# Side-chain substitutions in a minibinder against a DUF6916 domain protein

The surface covered by the binder was a stretch of β-strands carrying exposed hydrophobic side chains, bordered by loops rich in polar residues. It belonged to a DUF6916 domain-containing protein from a Saprospiraceae bacterium, and the binder was an 86-residue miniprotein.

Target sequence: MNHQIVMDYEYFNALLEHDLIIEFATGHEHAARLVEVTKLPDVPGQKRVPFSLLFLTDLRDQYFEQGIFTIKNEDEDMSIFLVPVGFDPKTGGVLYQAIFN

Starting binder: MDEKLKKKFFEYVLDSKPAIKIQAKTVIKDIFGDKDEEEEDEALYEYAENLVFQFFREYEIEEEDEDEYEELIEEFYKELKKLLKQ

A model of the two together, with the target as the first chain:
Amino acid sequence: MNHQIVMDYEYFNALLEHDLIIEFATGHEHAARLVEVTKLPDVPGQKRVPFSLLFLTDLRDQYFEQGIFTIKNEDEDMSIFLVPVGFDPKTGGVLYQAIFN
Amino acid sequence: MDEKLKKKFFEYVLDSKPAIKIQAKTVIKDIFGDKDEEEEDEALYEYAENLVFQFFREYEIEEEDEDEYEELIEEFYKELKKLLKQ
């Protein structure tokens, strides 16, 4: 039985602007919206195109440092390495980025 | 160390280098406060660990030899330090 999610560009592009949950630690689940799915420059000879994800969270005054966190999409859980990269100027929410290749 | 695995990892790094540089710079600066030099080194090493681990999960997730991936982490960490000094 294959229960793994294929975490490719198409999967995440379908989640653009959807609300998800990031579990940063036990008891620390936070709302997050996938606000950008961006293809990175293609390198000749590569069979896959790398891409990045940007998540806008509801964190403001504090944040979680880099780590591998669980992203929950309804009944689907994904372990993704996320790095805080800034604040959203409109909401003040902390932005987290992932890179896939 | 498996040379094929090492080659694939550094190809991944090269392909994502601009984003990796941004992430590494952000990790050592702490977007809410300042780190001292020791804390910066620790954060950078942790970043290298996490990215190598993510790579293993994406490409070849069953690395059984702990010594082998520690060597890769150390090598990548050294490259990151060079990258940030530019």

The binder's first helix ran past target I99, V83 and V85, the following loop lay against target Y63 and F87, and the second helix crossed target Q66, F81 and I68. All structures and binding changes described here came from computation, not measurement. Each mutant was compared with the parent sequence, meaning the best design at that point.

## A43E, E46K and R57L

According to the structural model, A43E, E46K and R57L together left binding essentially unaffected. In the second helix, binder K46 traded contact with target Q66 for a salt bridge to target E65. Binder E43 added a hydrogen bond to Q66 but brought a like charge near E65. Further along, binder L57 touched target I68 in place of the arginine's hydrogen bond to target S79. Gains and losses may have cancelled, and the parent sequence was retained.

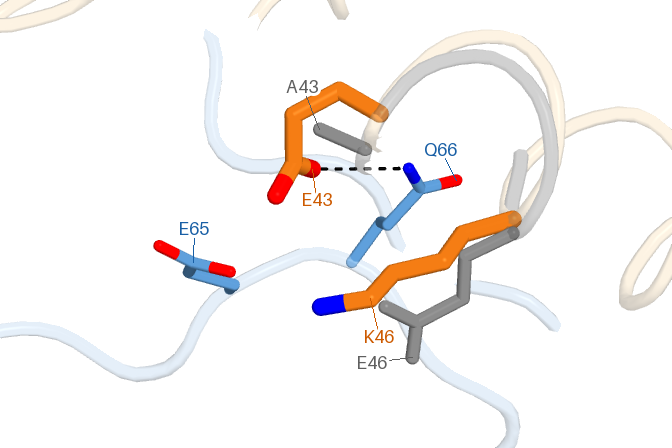
A43E and E46K near target E65 and Q66, with old side chains in gray, new ones in orange and target residues in blue. Here and below, any dashes link polar atoms that lie close in one sampled model; only those that persist from model to model count as bonds in the text.

## Q23D, F32W and E46S

Grafting Q23D, F32W and E46S onto the parent sequence greatly loosened its predicted grip. The mutant could not be placed reliably and was discarded. Binder Q23, in the first helix, had rested against target V83 and I99 while hydrogen bonding to target Q97, which a short, charged aspartate might not manage. Tryptophan could also have crowded the loop site at target Y63 and F87, but the effects were not separable.

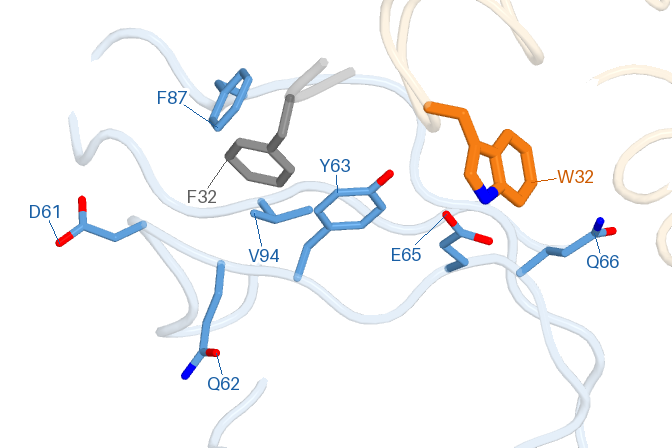
F32W, overlaid on the parent's pose, with target Y63, F87 and V94.

## Q23L, E46L and Y47H

With Q23L, E46L and Y47H, the target was expected to be held far more weakly. No dependable complex emerged, and none was kept. Leucine could not reproduce the hydrogen bonds of binder Q23, and histidine offered less nonpolar surface than binder Y47 had laid against target F81 and V83. Either loss, or the change beside target Q66 at binder position 46, could have contributed.

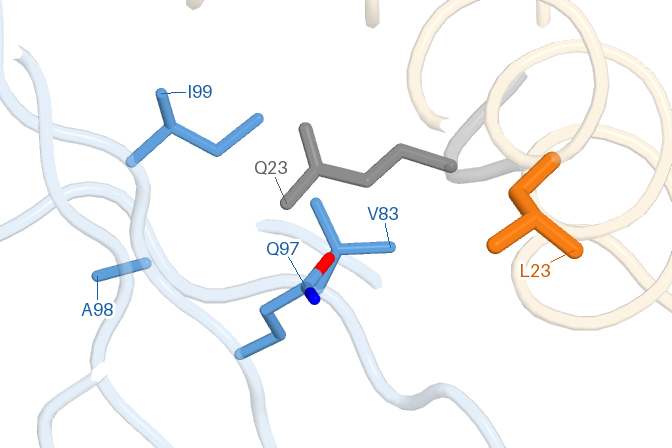
Q23L, overlaid on the parent's pose, with target V83, Q97 and I99.

## Y12F, L51K and F53M

The combination of Y12F, L51K and F53M made the binder a much worse predicted partner. Binder Y12 had touched target N101 from the first helix, while binder L51 and F53 had met target F81 and I68 from the second. With the mutant's position uncertain and these sites changed together, no single cause could be assigned. The parent sequence stood.

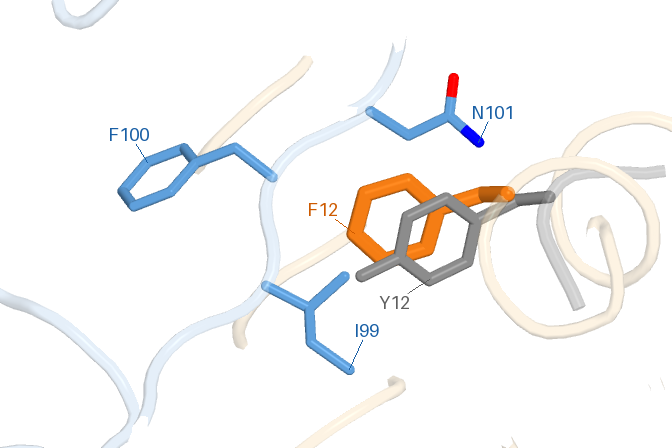
Y12F, overlaid on the parent's pose, with target I99, F100 and N101.

## Y12H, F32Y and Y47D

In the model, Y12H, F32Y and Y47D sharply decreased binding, and the mutant was dropped without a credible docked structure. Each substitution made an aromatic contact residue more polar. The most drastic chemically was Y47D, which replaced the ring beside target F81 and V83 with a carboxylate that is costly to bury, although its share was not isolated.

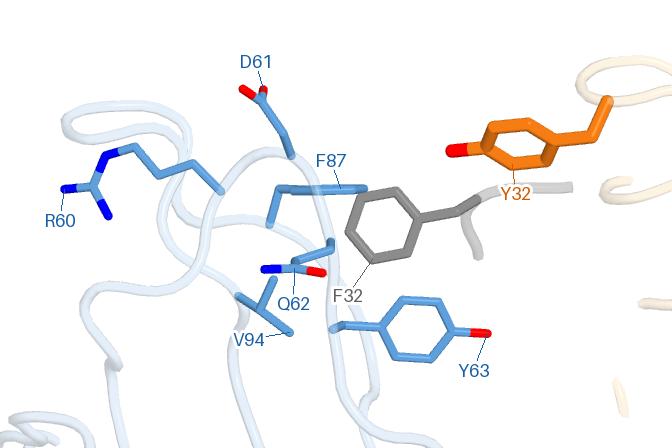
F32Y, overlaid on the parent's pose, with target D61, Q62, Y63 and F87.

## Q23K

Introducing Q23K alone severely weakened the computed grip, leaving no trustworthy binding arrangement. Glutamine's amide can both donate and accept hydrogen bonds, and it had engaged the side chain and backbone of target Q97. Lysine can only donate, and would bring a charge between target V83 and I99. This position therefore seemed to favor a neutral amide, and the parent sequence kept it.

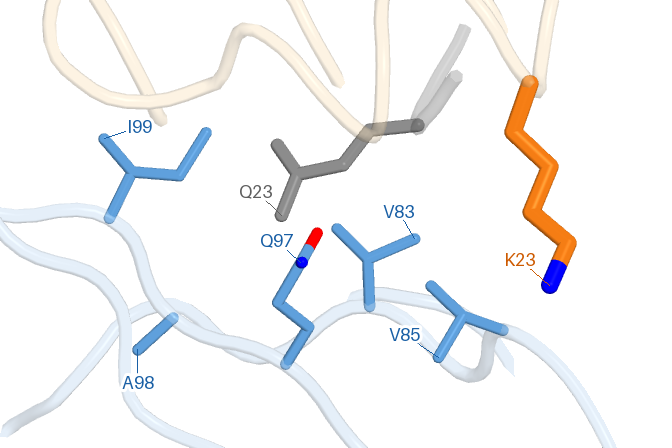
Q23K, overlaid on the parent's pose, with target V83, Q97 and I99.

## A19S, Q23L and N50T

Adopting A19S, Q23L and N50T was predicted to leave the target much more weakly held. The model found no convincing placement, and the mutant was set aside. Besides removing the amide at binder position 23, it put a hydroxyl where binder A19 had met target I99 and a branched side chain where binder N50 had met target F81. Their individual costs remained unknown.

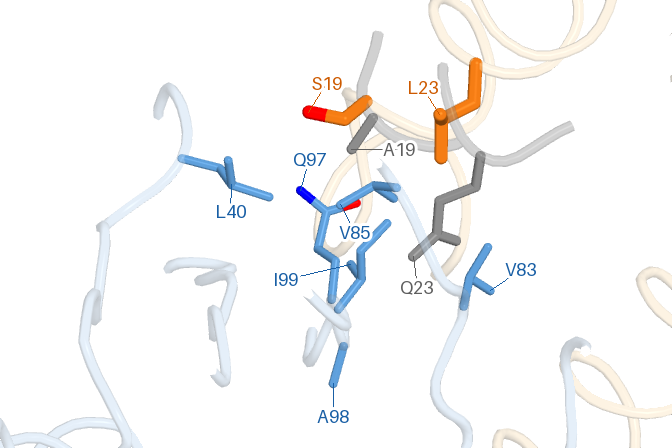
Q23L and A19S, overlaid on the parent's pose, with target L40, V83, Q97 and I99.

## L51K

On its own, L51K gave far worse predicted binding and no reliable complex, so it was not kept. Binder L51 had lain against the ring of target F81, and a charged amine there would probably lose water without gaining a partner. This substitution could have sufficed to explain the earlier result with Y12F and F53M.

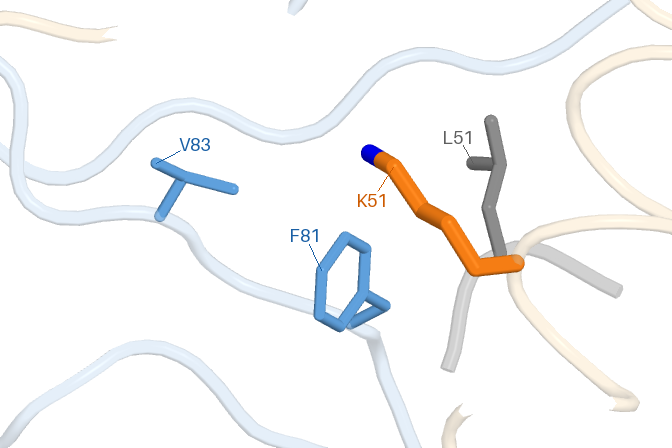
L51K with target F81 and V83.

## Q23L, D30N and E46S

The calculations indicated that Q23L, D30N and E46S greatly decreased binding. D30N removed a loop charge near target E65, in principle a relief, while E46S shortened a side chain that had touched target Q66. No secure pose was available to check either effect, and the parent sequence remained. Every mutant lacking binder Q23 had fared badly, consistent with a need for its hydrogen bonds to target Q97.

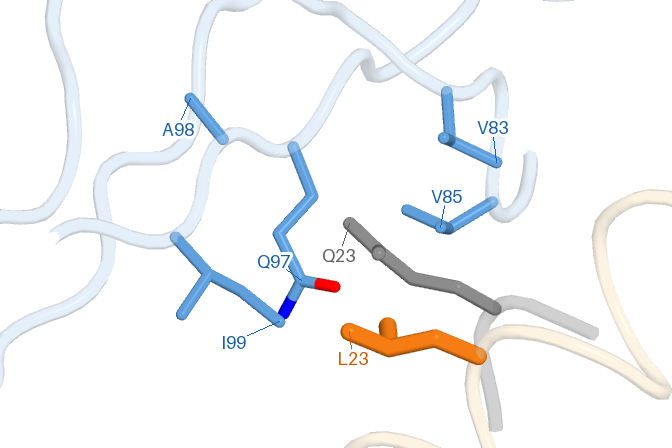
Q23L, overlaid on the parent's pose, with target V83, V85, Q97 and I99.

## T26Y

Placing T26Y in the parent sequence left its modelled grip about unchanged. Near the end of the first helix, tyrosine touched target V85 just as threonine had, while elsewhere binder F53 lost contact with target I68. The larger ring apparently fitted but found no new partner, and it was not carried forward.

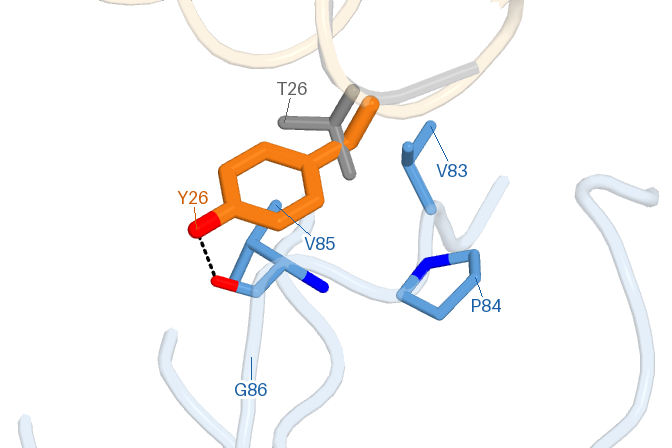
T26Y with target V83, P84, V85 and G86.

## F32Y

With F32Y alone, the target was expected to be held about equally tightly. The loop residue stayed against target Y63 and F87 and gained a hydrogen bond to the backbone of target D61, but left target Q62 and V94. Binder Q54 also lost its hold on target F81. The exchange appeared to be even, and phenylalanine was retained.

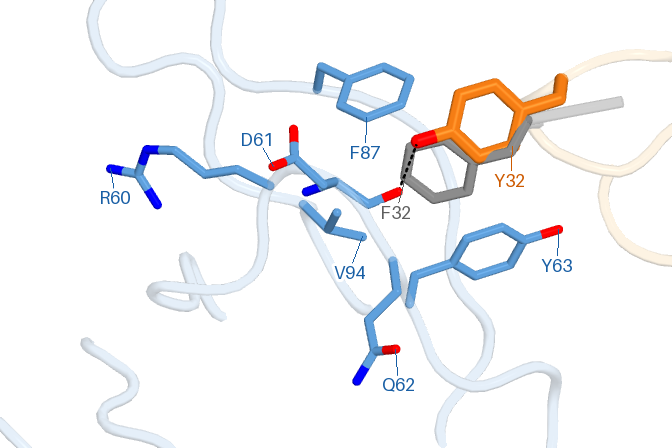
F32Y with target D61, Q62, Y63, F87 and V94.

## D15V, S16Q and I31F

Together, D15V, S16Q and I31F made the binder engage the target better in the prediction, and this mutant became the parent sequence. In the first helix, binder V15 met target P41 and V43, where aspartate had met V43 and Q46. Binder S16 had only grazed the target, whereas Q16 reached target L40 and hydrogen bonded to the backbone of P41.

In the loop, binder F31 kept isoleucine's contacts with target Y63 and F87 and extended across target P84, V85 and G86. A flat ring suits such a site, since glycine leaves the backbone accessible. Fuller nonpolar coverage plausibly helped, but the gain could be credited only to the set.

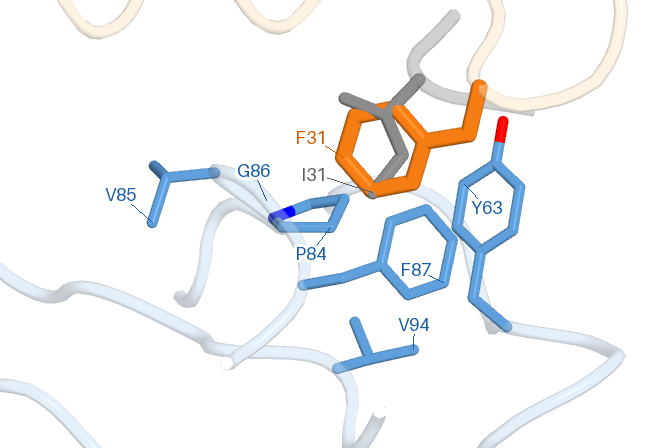
I31F with target Y63, P84, V85, G86, F87 and V94.

## F31Y, Y47V and E58V

According to the model, F31Y, Y47V and E58V strongly decreased binding to the target. The mutant had no well-defined placement and was abandoned. It added a hydroxyl to the ring beside target P84 and G86, shrank the side chain covering target F81 and V83, and removed the salt bridge between binder E58 and target R48. Any of these could have mattered.

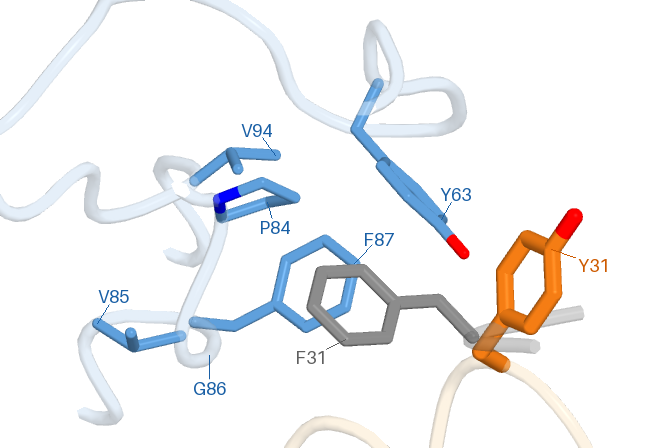
F31Y with target Y63, P84, G86 and F87.

## F31L, N50S and L51G

Grafting on F31L, N50S and L51G loosened the predicted grip drastically, and the parent sequence was kept. No reliable structure resulted, but every substitution reduced a contacting side chain. Binder N50 had touched target I68 and F81, and binder L51 had also covered F81. Glycine would remove that cover and could destabilize the helix, in keeping with a preference for a substantial nonpolar residue at position 51.

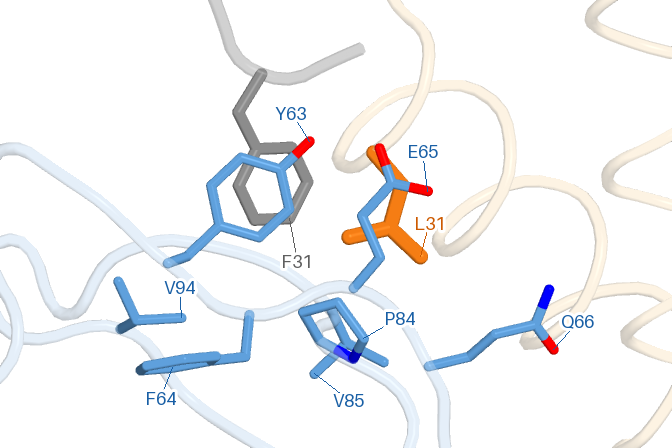
F31L, overlaid on the parent's pose, with target Y63, P84, V85 and V94.

## Q16F

Were Q16F adopted, the target would be held about as tightly as before, by the model's estimate. The ring retained contact with target L40 and reached target P50, I99, F100 and N101. However, the hydrogen bond to target P41 disappeared, as did the contacts of binder V15 with P41 and binder Q23 with I99. Wider coverage seemed to come at the expense of neighboring interactions, and glutamine stayed.

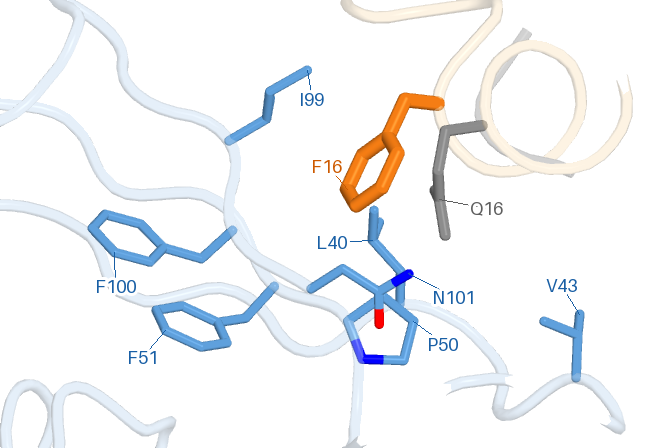
Q16F with target L40, P50, I99, F100 and N101.

## Y47H

By itself, Y47H made the computed binding far worse, and the complex could no longer be modelled with confidence. Binder Y47 had hydrogen bonded to target Q66 through the backbone, which histidine could in principle still do. The likelier cause was the smaller, more polar ring against target F81 and V83. That reading also fitted the mutants containing aspartate or valine here, and tyrosine was retained.

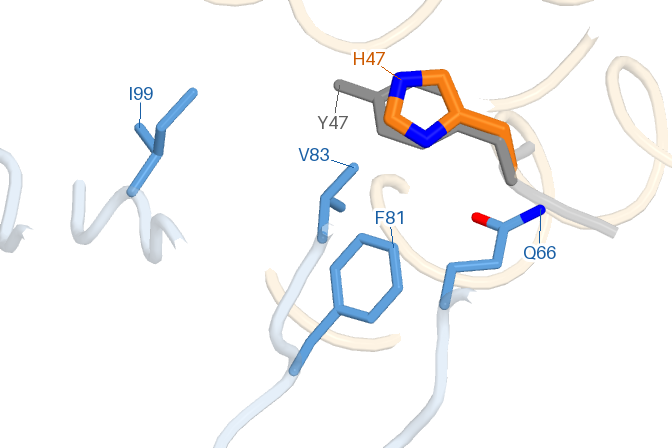
Y47H with target Q66, F81, V83 and I99.

## Y12F

The structural model indicated that Y12F alone greatly increased binding, and this mutant became the parent sequence. Tyrosine had touched only target N101, whereas phenylalanine also lay against target I99 and F100. Losing the hydroxyl presumably let the ring settle against this nonpolar strand. Elsewhere, binder K8 gained a backbone hydrogen bond to target Q46 and binder F53 regained target I68, although binder R57 approached the like charge of target R48.

The same substitution had appeared in a poor mutant of the starting binder, where L51K may have masked any benefit.

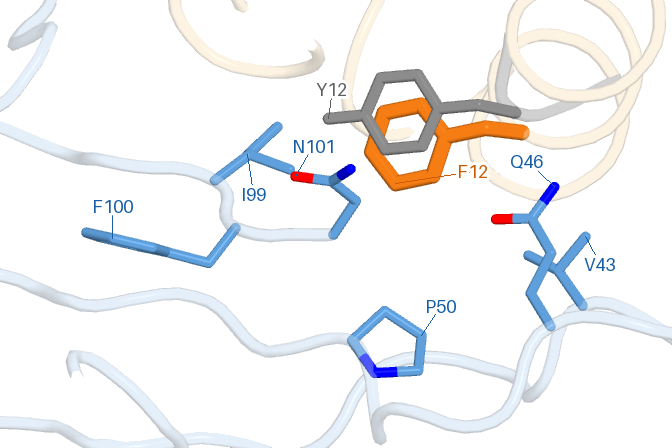
Y12F with target Q46, P50, I99, F100 and N101.

## F31L, F32Y and N50V

Adding F31L, F32Y and N50V to the parent sequence greatly loosened its predicted grip, and none was kept. Binder L31 lost target G86 and the backbone hydrogen bond to target Y63, and binder Y32 no longer touched target D61 or Q62. Binder V50 preserved the contacts with target I68 and F81. The pose shifted, with binder F12 leaving target N101 and binder V15 leaving target P41. A less well seated loop may have disturbed the wider interface, though no substitution was isolated in this background.

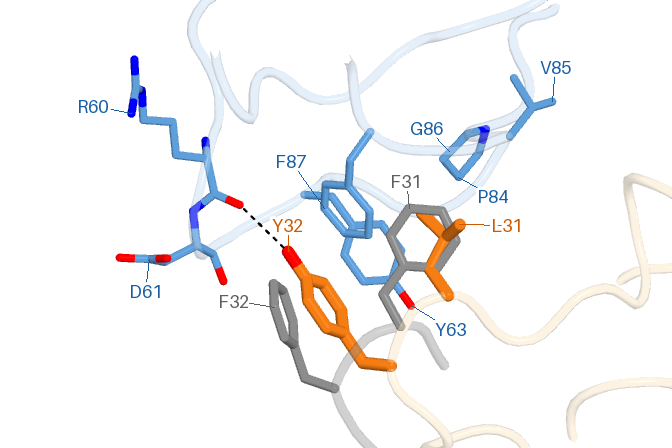
F31L and F32Y with target D61, Y63, P84, G86 and F87.

## What the predictions favored at this surface

The best design carried Y12F, D15V, S16Q and I31F. It had a confidently modelled interface and was predicted to bind far better than the starting binder.

Final binder: MDEKLKKKFFEFVLVQKPAIKIQAKTVIKDFFGDKDEEEEDEALYEYAENLVFQFFREYEIEEEDEDEYEELIEEFYKELKKLLKQ

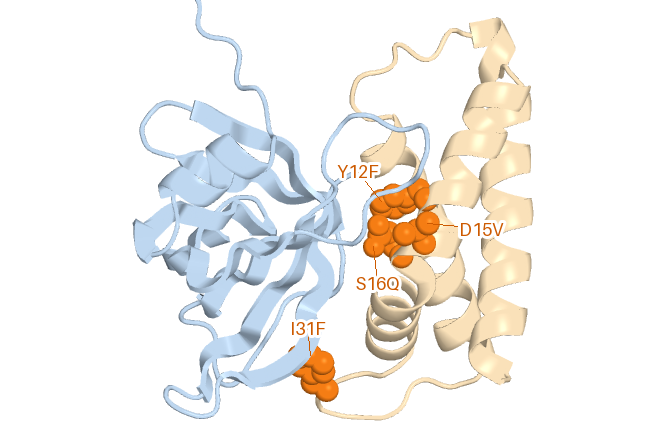
The whole final complex, with the target in pale blue, the binder in pale orange and side chains that differ from the start as orange spheres.

The predictions favored nonpolar cover over the target's strands, combined with well-placed hydrogen bonds. Single substitutions gave the clearest evidence: phenylalanine at binder position 12 against target I99 and F100, glutamine at 23 paired with target Q97, and a large aromatic at 47 with leucine at 51 over target F81. Valine at 15, glutamine at 16 and phenylalanine at 31 were favored as a group, covering the target's loop around P41 and the patch between Y63 and F87.

Binder positions 16, 26 and 32 each accepted a different, aromatic side chain without predicted gain, so extra bulk or a new hydrogen bond was not enough. The predictions argued most directly against lysine at 23 or 51, histidine at 47 and the tyrosine hydroxyl at 12. More tentatively, they disfavored any other replacement of Q23 and smaller side chains at 31, 47 and 51.